Scientist: The target is a bacterial tRNA-specific adenosine deaminase, with this sequence: MTHDKYWMNEALAEAGRGFALDEIPVGAVIVLGEECIARAHDMRETTGDPTAHAEMLALREGAKKIGDWRLADCDLYVTLEPCPMCAGAIILARIRRLVYGAPNHKSGAVQTHCRLLDIETFNHKVEVVSGVLADQSAELLKKFFAAKR

The starting nanobody, numbered sequentially like the target, is: QVQLVESGGGLVQAGGSLRLSCAASGRTSSIGAMGWFRQAPGKEREIVGAINFEIDYIYYADSVRGRVTISRDYAQNTVYLQMNSLKPEDTAVYYCAALGTEDNVFMFIEKFYDYWGQGTQVTVSS

The two are predicted to dock like this:
């Protein structure tokens, strides 16, 4: 199994934990070298916080773990394409590399609705890899919404 | 069509080790993943870890990561849970479970596991 598929499976495990809590099953992990330094899933329903996306929680935890707001050597793995808020946070956190799974048809801001990480005048460039285990991420979301009230 | 039998449970002192076994029989070729779950008294059942039979991937829950190892013996259709550095909070009934090959993406989610063993008690004393 490739390095990126391994870590995307770890992000999918976090999404599954969210599923079990009736949260939208999006998961994220942050990796520094070979070490996972943060893992999170969506917690908007649990916390009542509209910004409690998996990426946001993982970025905050990673920054605490490192003791620095700059995550410059870190790779972020997330099961769903980041929204505009999270894409902006990824830039601000100086993430080296974003790896994501399924496209976000509603609010994806990396490749779907706009390309926030490709703005040439920004002072930080994020390497992007898309589509890693995308079918698995998409099926988990599909199953979640099919089971709703 | 699939029967799972756990063995290897028992009483162990804190800091000790224990190896659980789960023997599968019946339509074992239809199994896509196997998981270990545990339920402590008064708590909800939780995943300990799971092994995907198709993609050489093993998941471990954070509460046990670094202390357990899941392995498989293909010849005997048996999956093992090696637990080291056991703590009193590891005291629980441990269950083996399996899901089909087309459901491997759901290996992290308890409700998609179709086949369950009867459980084996692990008690860790201080």

Colleague: All structures and outcomes here are computed, and none is confirmed by experiment.

Scientist: The first round changes the binder's Y to P at position 57 and F to S at position 108. What happens?

Colleague: It ranks far worse. Y57, in CDR2, lies against target M1, Y6 and N9 and hydrogen-bonds to E10, while F108, in CDR3, covers target L12 and A13. The variant has no reliable placement. Losing two aromatic rings probably costs too much packing, but the mutations cannot be judged separately.

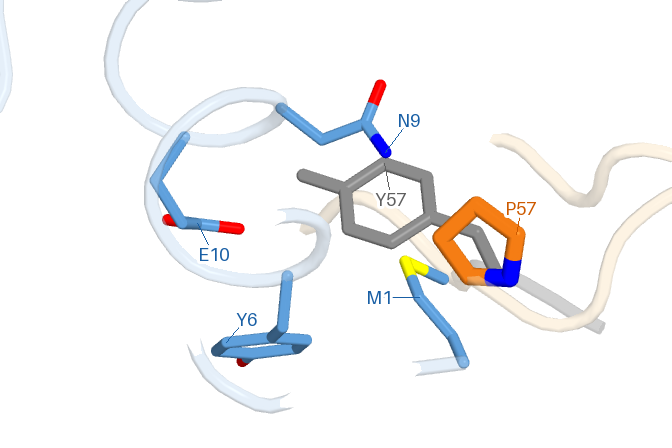
Y to P at position 57, overlaid on the earlier pose near target M1, Y6, N9 and E10, with the old side chain gray, the new orange and target residues blue. These views use one predicted model apiece and draw its polar contacts as dashes; the text follows the consensus of the predictions, so the two can differ.

Scientist: Back on the starting design, what about I to W at position 109?

Colleague: That is predicted to weaken binding. I109, in CDR3, rests on G16 and F19 of a target helix, and with tryptophan the pose becomes uncertain. Glycine lets a neighbor approach the helix backbone closely, and the bulky indole may not fit there.

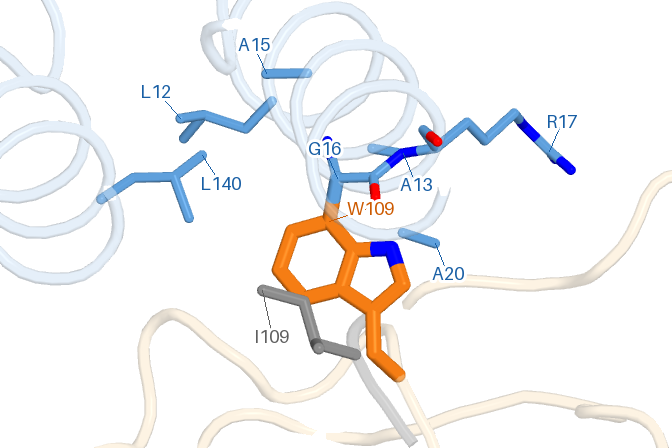
I to W at position 109, with nearby target residues including A13, G16, R17 and A20.

Scientist: And F to L at position 106 with I to F at position 109?

Colleague: The pair ranks worse. The baseline's F106, in CDR3, leans on target E139, L140 and K143, but the variant cannot be placed with confidence. A second aromatic setback at 109 suggests crowding, although either mutation could be responsible.

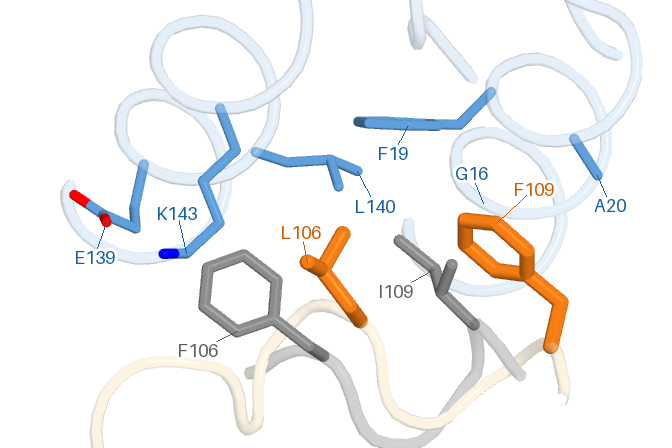
F to L at position 106 and I to F at position 109, with target G16, F19, A20, E139, L140 and K143.

Scientist: What comes of I to L at position 55 and F to V at position 108?

Colleague: They are predicted to strengthen binding greatly, and both enter the baseline. Position 55, in CDR2, only grazes target M1 and N9 before and after. Position 108 shifts from target L12 and A13 to A13 and G16, and binder V105 picks up target E139. Compact valine may sit better on those small helix residues, though its share of the gain is not isolated.

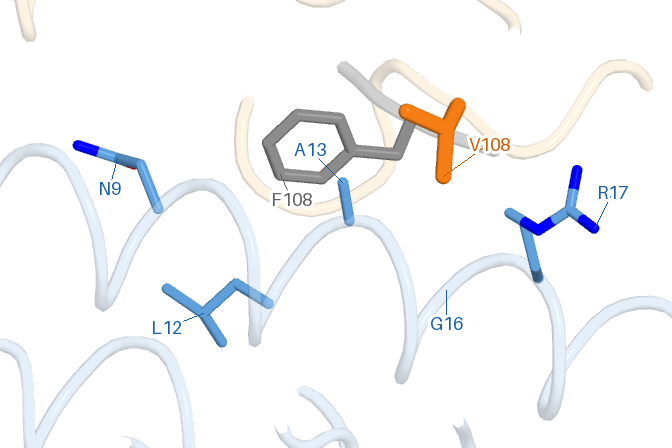
F to V at position 108, with target N9, L12, A13, G16 and R17.

Scientist: How does Y to F at position 59 fare?

Colleague: Worse than the baseline. Either ring at this CDR2 position contacts target A13, so the contacts leave the drop unexplained. The hydroxyl hydrogen-bonds to target R17 in the starting design, but that bond is already absent from this baseline.

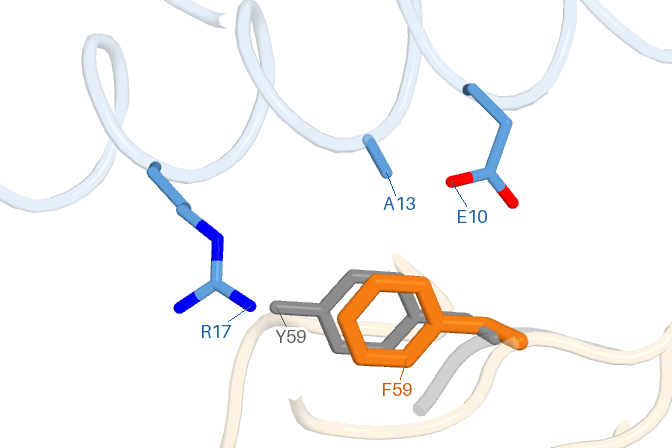
Y to F at position 59, with target E10, A13 and R17.

Scientist: What does F to W at position 112 do?

Colleague: It is predicted to destabilize the complex substantially. F112, in CDR3, touches target F19 and K143. Tryptophan keeps only K143, and binder V105 loses target E139. The larger ring apparently cannot reproduce the aromatic contact with F19.

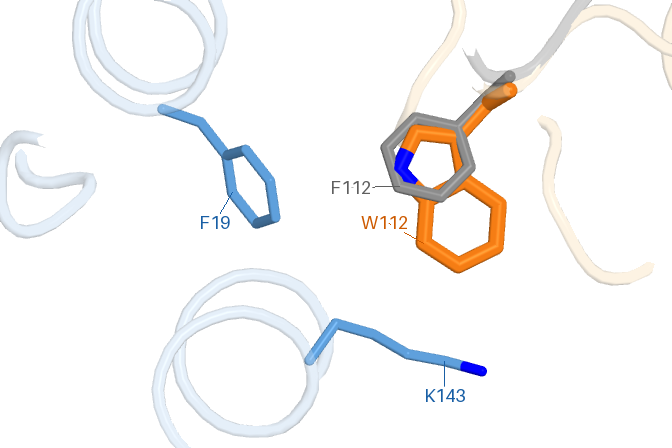
F to W at position 112, with target F19 and K143.

Scientist: And F to Q at position 106?

Colleague: That ranks far worse. F106 covers target E139, L140 and K143, whereas the glutamine variant has no dependable pose. Leucine and the carbon stems of glutamate and lysine offer a nonpolar surface, which a polar amide probably suits poorly.

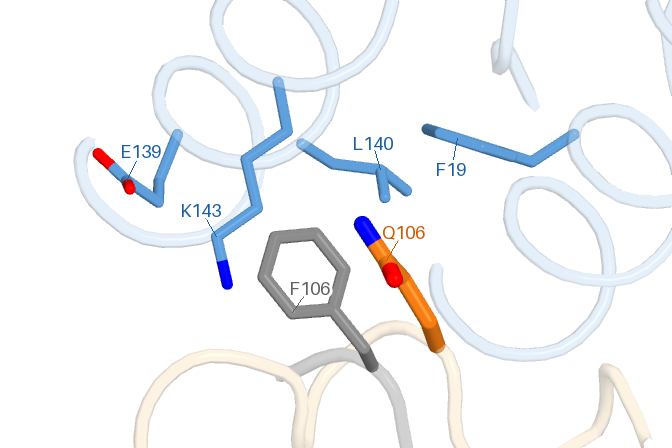
F to Q at position 106, with target F19, E139, L140 and K143.

Scientist: Next come D to G at position 56 and F to L at position 106. What is the result?

Colleague: This ranks better and becomes the baseline. Position 56, in CDR2, just brushes target M1 either way. L106 keeps target K143 but exchanges E139 and L140 for F19. Binder D103 gains a salt bridge to K143, V105 trades E139 for K143, and I109 reaches target A20, while F112 lets go of K143. Leucine may let CDR3 settle more snugly, but this round alone cannot assign the credit.

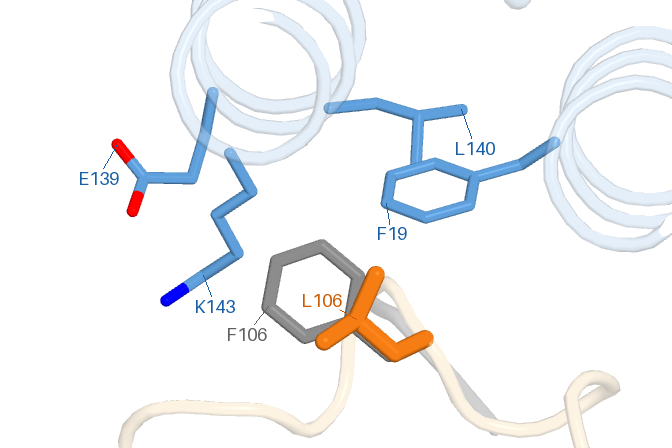
F to L at position 106, with target F19, E139, L140 and K143.

Scientist: What about L to Q at position 55?

Colleague: Predicted binding is much weaker. L55 lightly touches target M1, N9 and Q136. Glutamine holds no lasting contact, and the binder takes a different pose. Those faint contacts hardly explain so large a drop, though a hydrophobic residue here may help position CDR2.

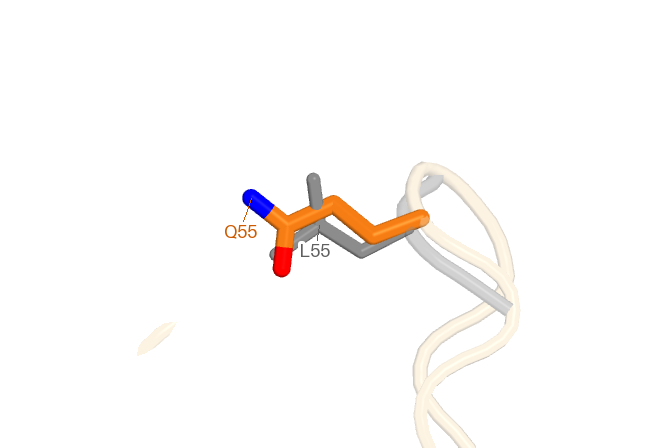
L to Q at position 55, with the old binder overlaid on the new pose and no target residue close enough to draw.

Scientist: How about F to V at position 112?

Colleague: It ranks far worse. Valine gives up target F19 without finding another steady partner, and binder I109 loses target G16. With tryptophan also missing F19, phenylalanine seems to have the size and shape for this spot.

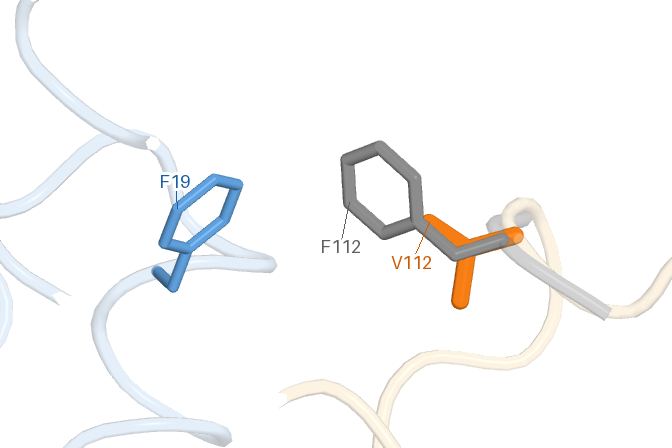
F to V at position 112, with target F19.

Scientist: And V to P at position 108 with I to V at position 109?

Colleague: Together they are predicted to destabilize the complex sharply. Binder V108 and I109 cover target A13, G16, F19 and A20, and the variant lacks a trustworthy pose. Proline could distort the loop, or the shorter valine could leave a gap; their effects are not separated.

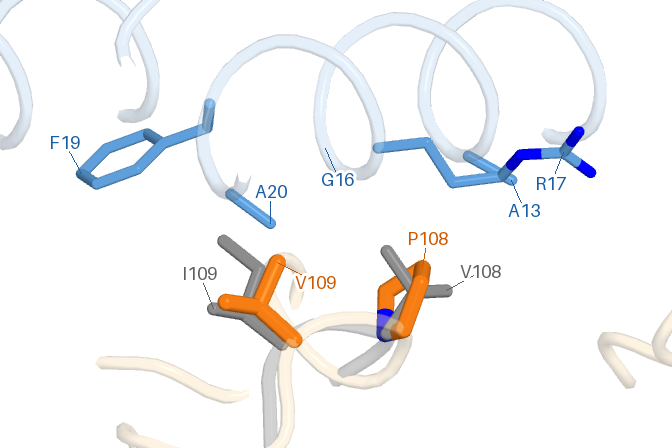
V to P at position 108 and I to V at position 109, overlaid on the earlier pose with target A13, G16, R17, F19 and A20.

Scientist: What happens with G to D at position 56?

Colleague: Restoring aspartate ranks better, and the baseline takes it. Both residues only skim target M1, so contacts offer no explanation, though aspartate may make the loop less flexible. The reversal also isolates F to L at position 106 as the beneficial mutation in the earlier pair.

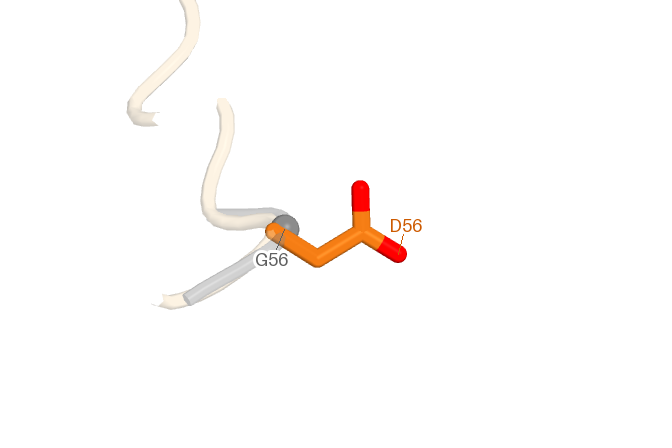
G to D at position 56, with no target residue close enough to draw.

Scientist: What of D to N at position 103 with L to F at position 106?

Colleague: They are predicted to weaken binding considerably. Position 103, in CDR3, loses its salt bridge to target K143, and position 106 swaps target F19 for L140. Binder E102 loses a backbone hydrogen bond to K143, and V105 comes off L140 and K143. F112 regains K143 and framework D62 pairs with target R39, evidently without making up the difference.

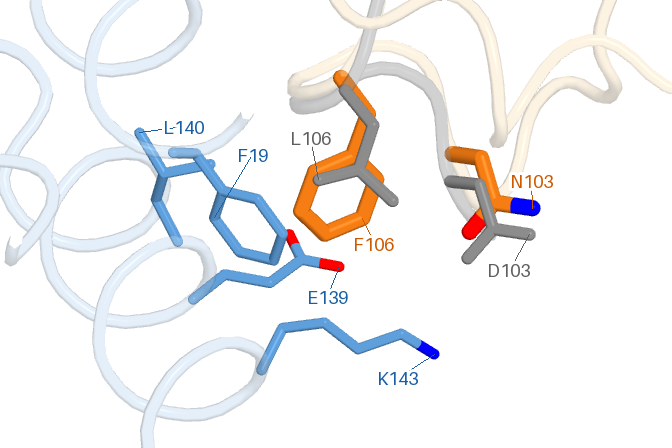
D to N at position 103 and L to F at position 106, with target F19, E139, L140 and K143.

Scientist: And E to Y at position 54 with L to D at position 106?

Colleague: That ranks far worse, with no credible placement. In the baseline, E54 of CDR2 only grazes target Q136, while L106 sits against target F19 and K143. Putting a charge on that nonpolar patch is a plausible cause, although the tyrosine may contribute.

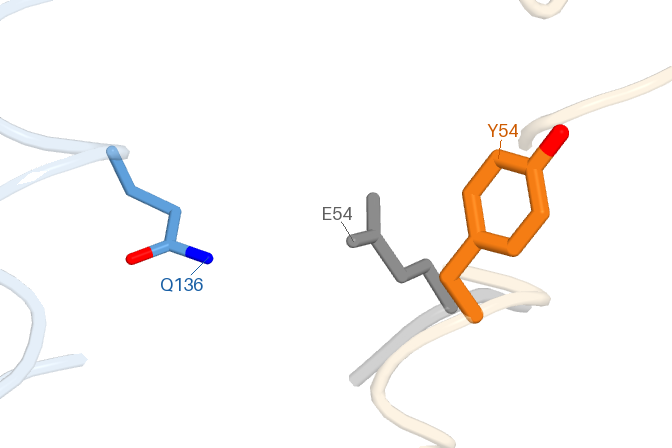
E to Y at position 54, overlaid on the earlier pose with target Q136.

Scientist: How does D to N at position 103 do alone?

Colleague: It ranks about the same, so the baseline keeps aspartate. A hydrogen bond to target K143 replaces the salt bridge, suggesting that a neutral polar partner suffices. The earlier large drop therefore points to phenylalanine at 106, alone or combined with asparagine.

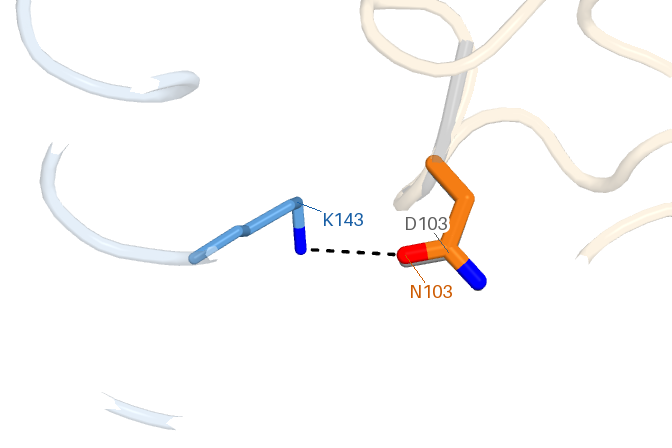
D to N at position 103, with target K143.

Scientist: Which design is best overall?

Colleague: The one with I to L at position 55, F to L at position 106 and F to V at position 108. It ranks far better than the start and has a confidently predicted interface. Its sequence is: QVQLVESGGGLVQAGGSLRLSCAASGRTSSIGAMGWFRQAPGKEREIVGAINFELDYIYYADSVRGRVTISRDYAQNTVYLQMNSLKPEDTAVYYCAALGTEDNVLMVIEKFYDYWGQGTQVTVSS

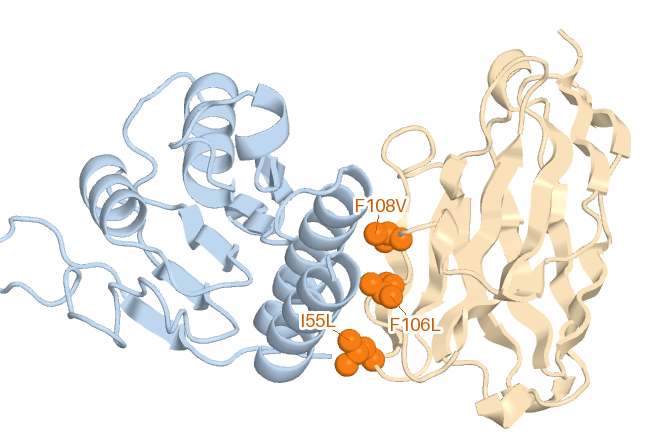
The final complex, with the target pale blue, the binder pale orange and side chains that differ from the start as orange spheres.

Scientist: So what does this target want from a binder?

Colleague: The predictions favor closely fitted nonpolar side chains from CDR3 on the target's helices. Binder V108 and I109 cover target A13, G16, F19 and A20, L106 and F112 meet F19, and V105 spans Q136, L140 and K143. Target K143 also takes polar partners: a backbone hydrogen bond with E102, and aspartate or asparagine at 103.

In CDR2, they favor leucine at 55 against target Q136, aspartate over glycine at 56, and tyrosine at 59 over target A13. Binder Y57 covers target M1, Y6 and N9 and hydrogen-bonds to E10, which also forms a salt bridge with framework R65.

They disfavor glutamine at 55 or 106, tryptophan at 109, and either tryptophan or valine at 112. Proline at 57 or 108, serine at 108, phenylalanine or valine at 109, tyrosine at 54 and aspartate at 106 are also suspect, though each appears only in a pair.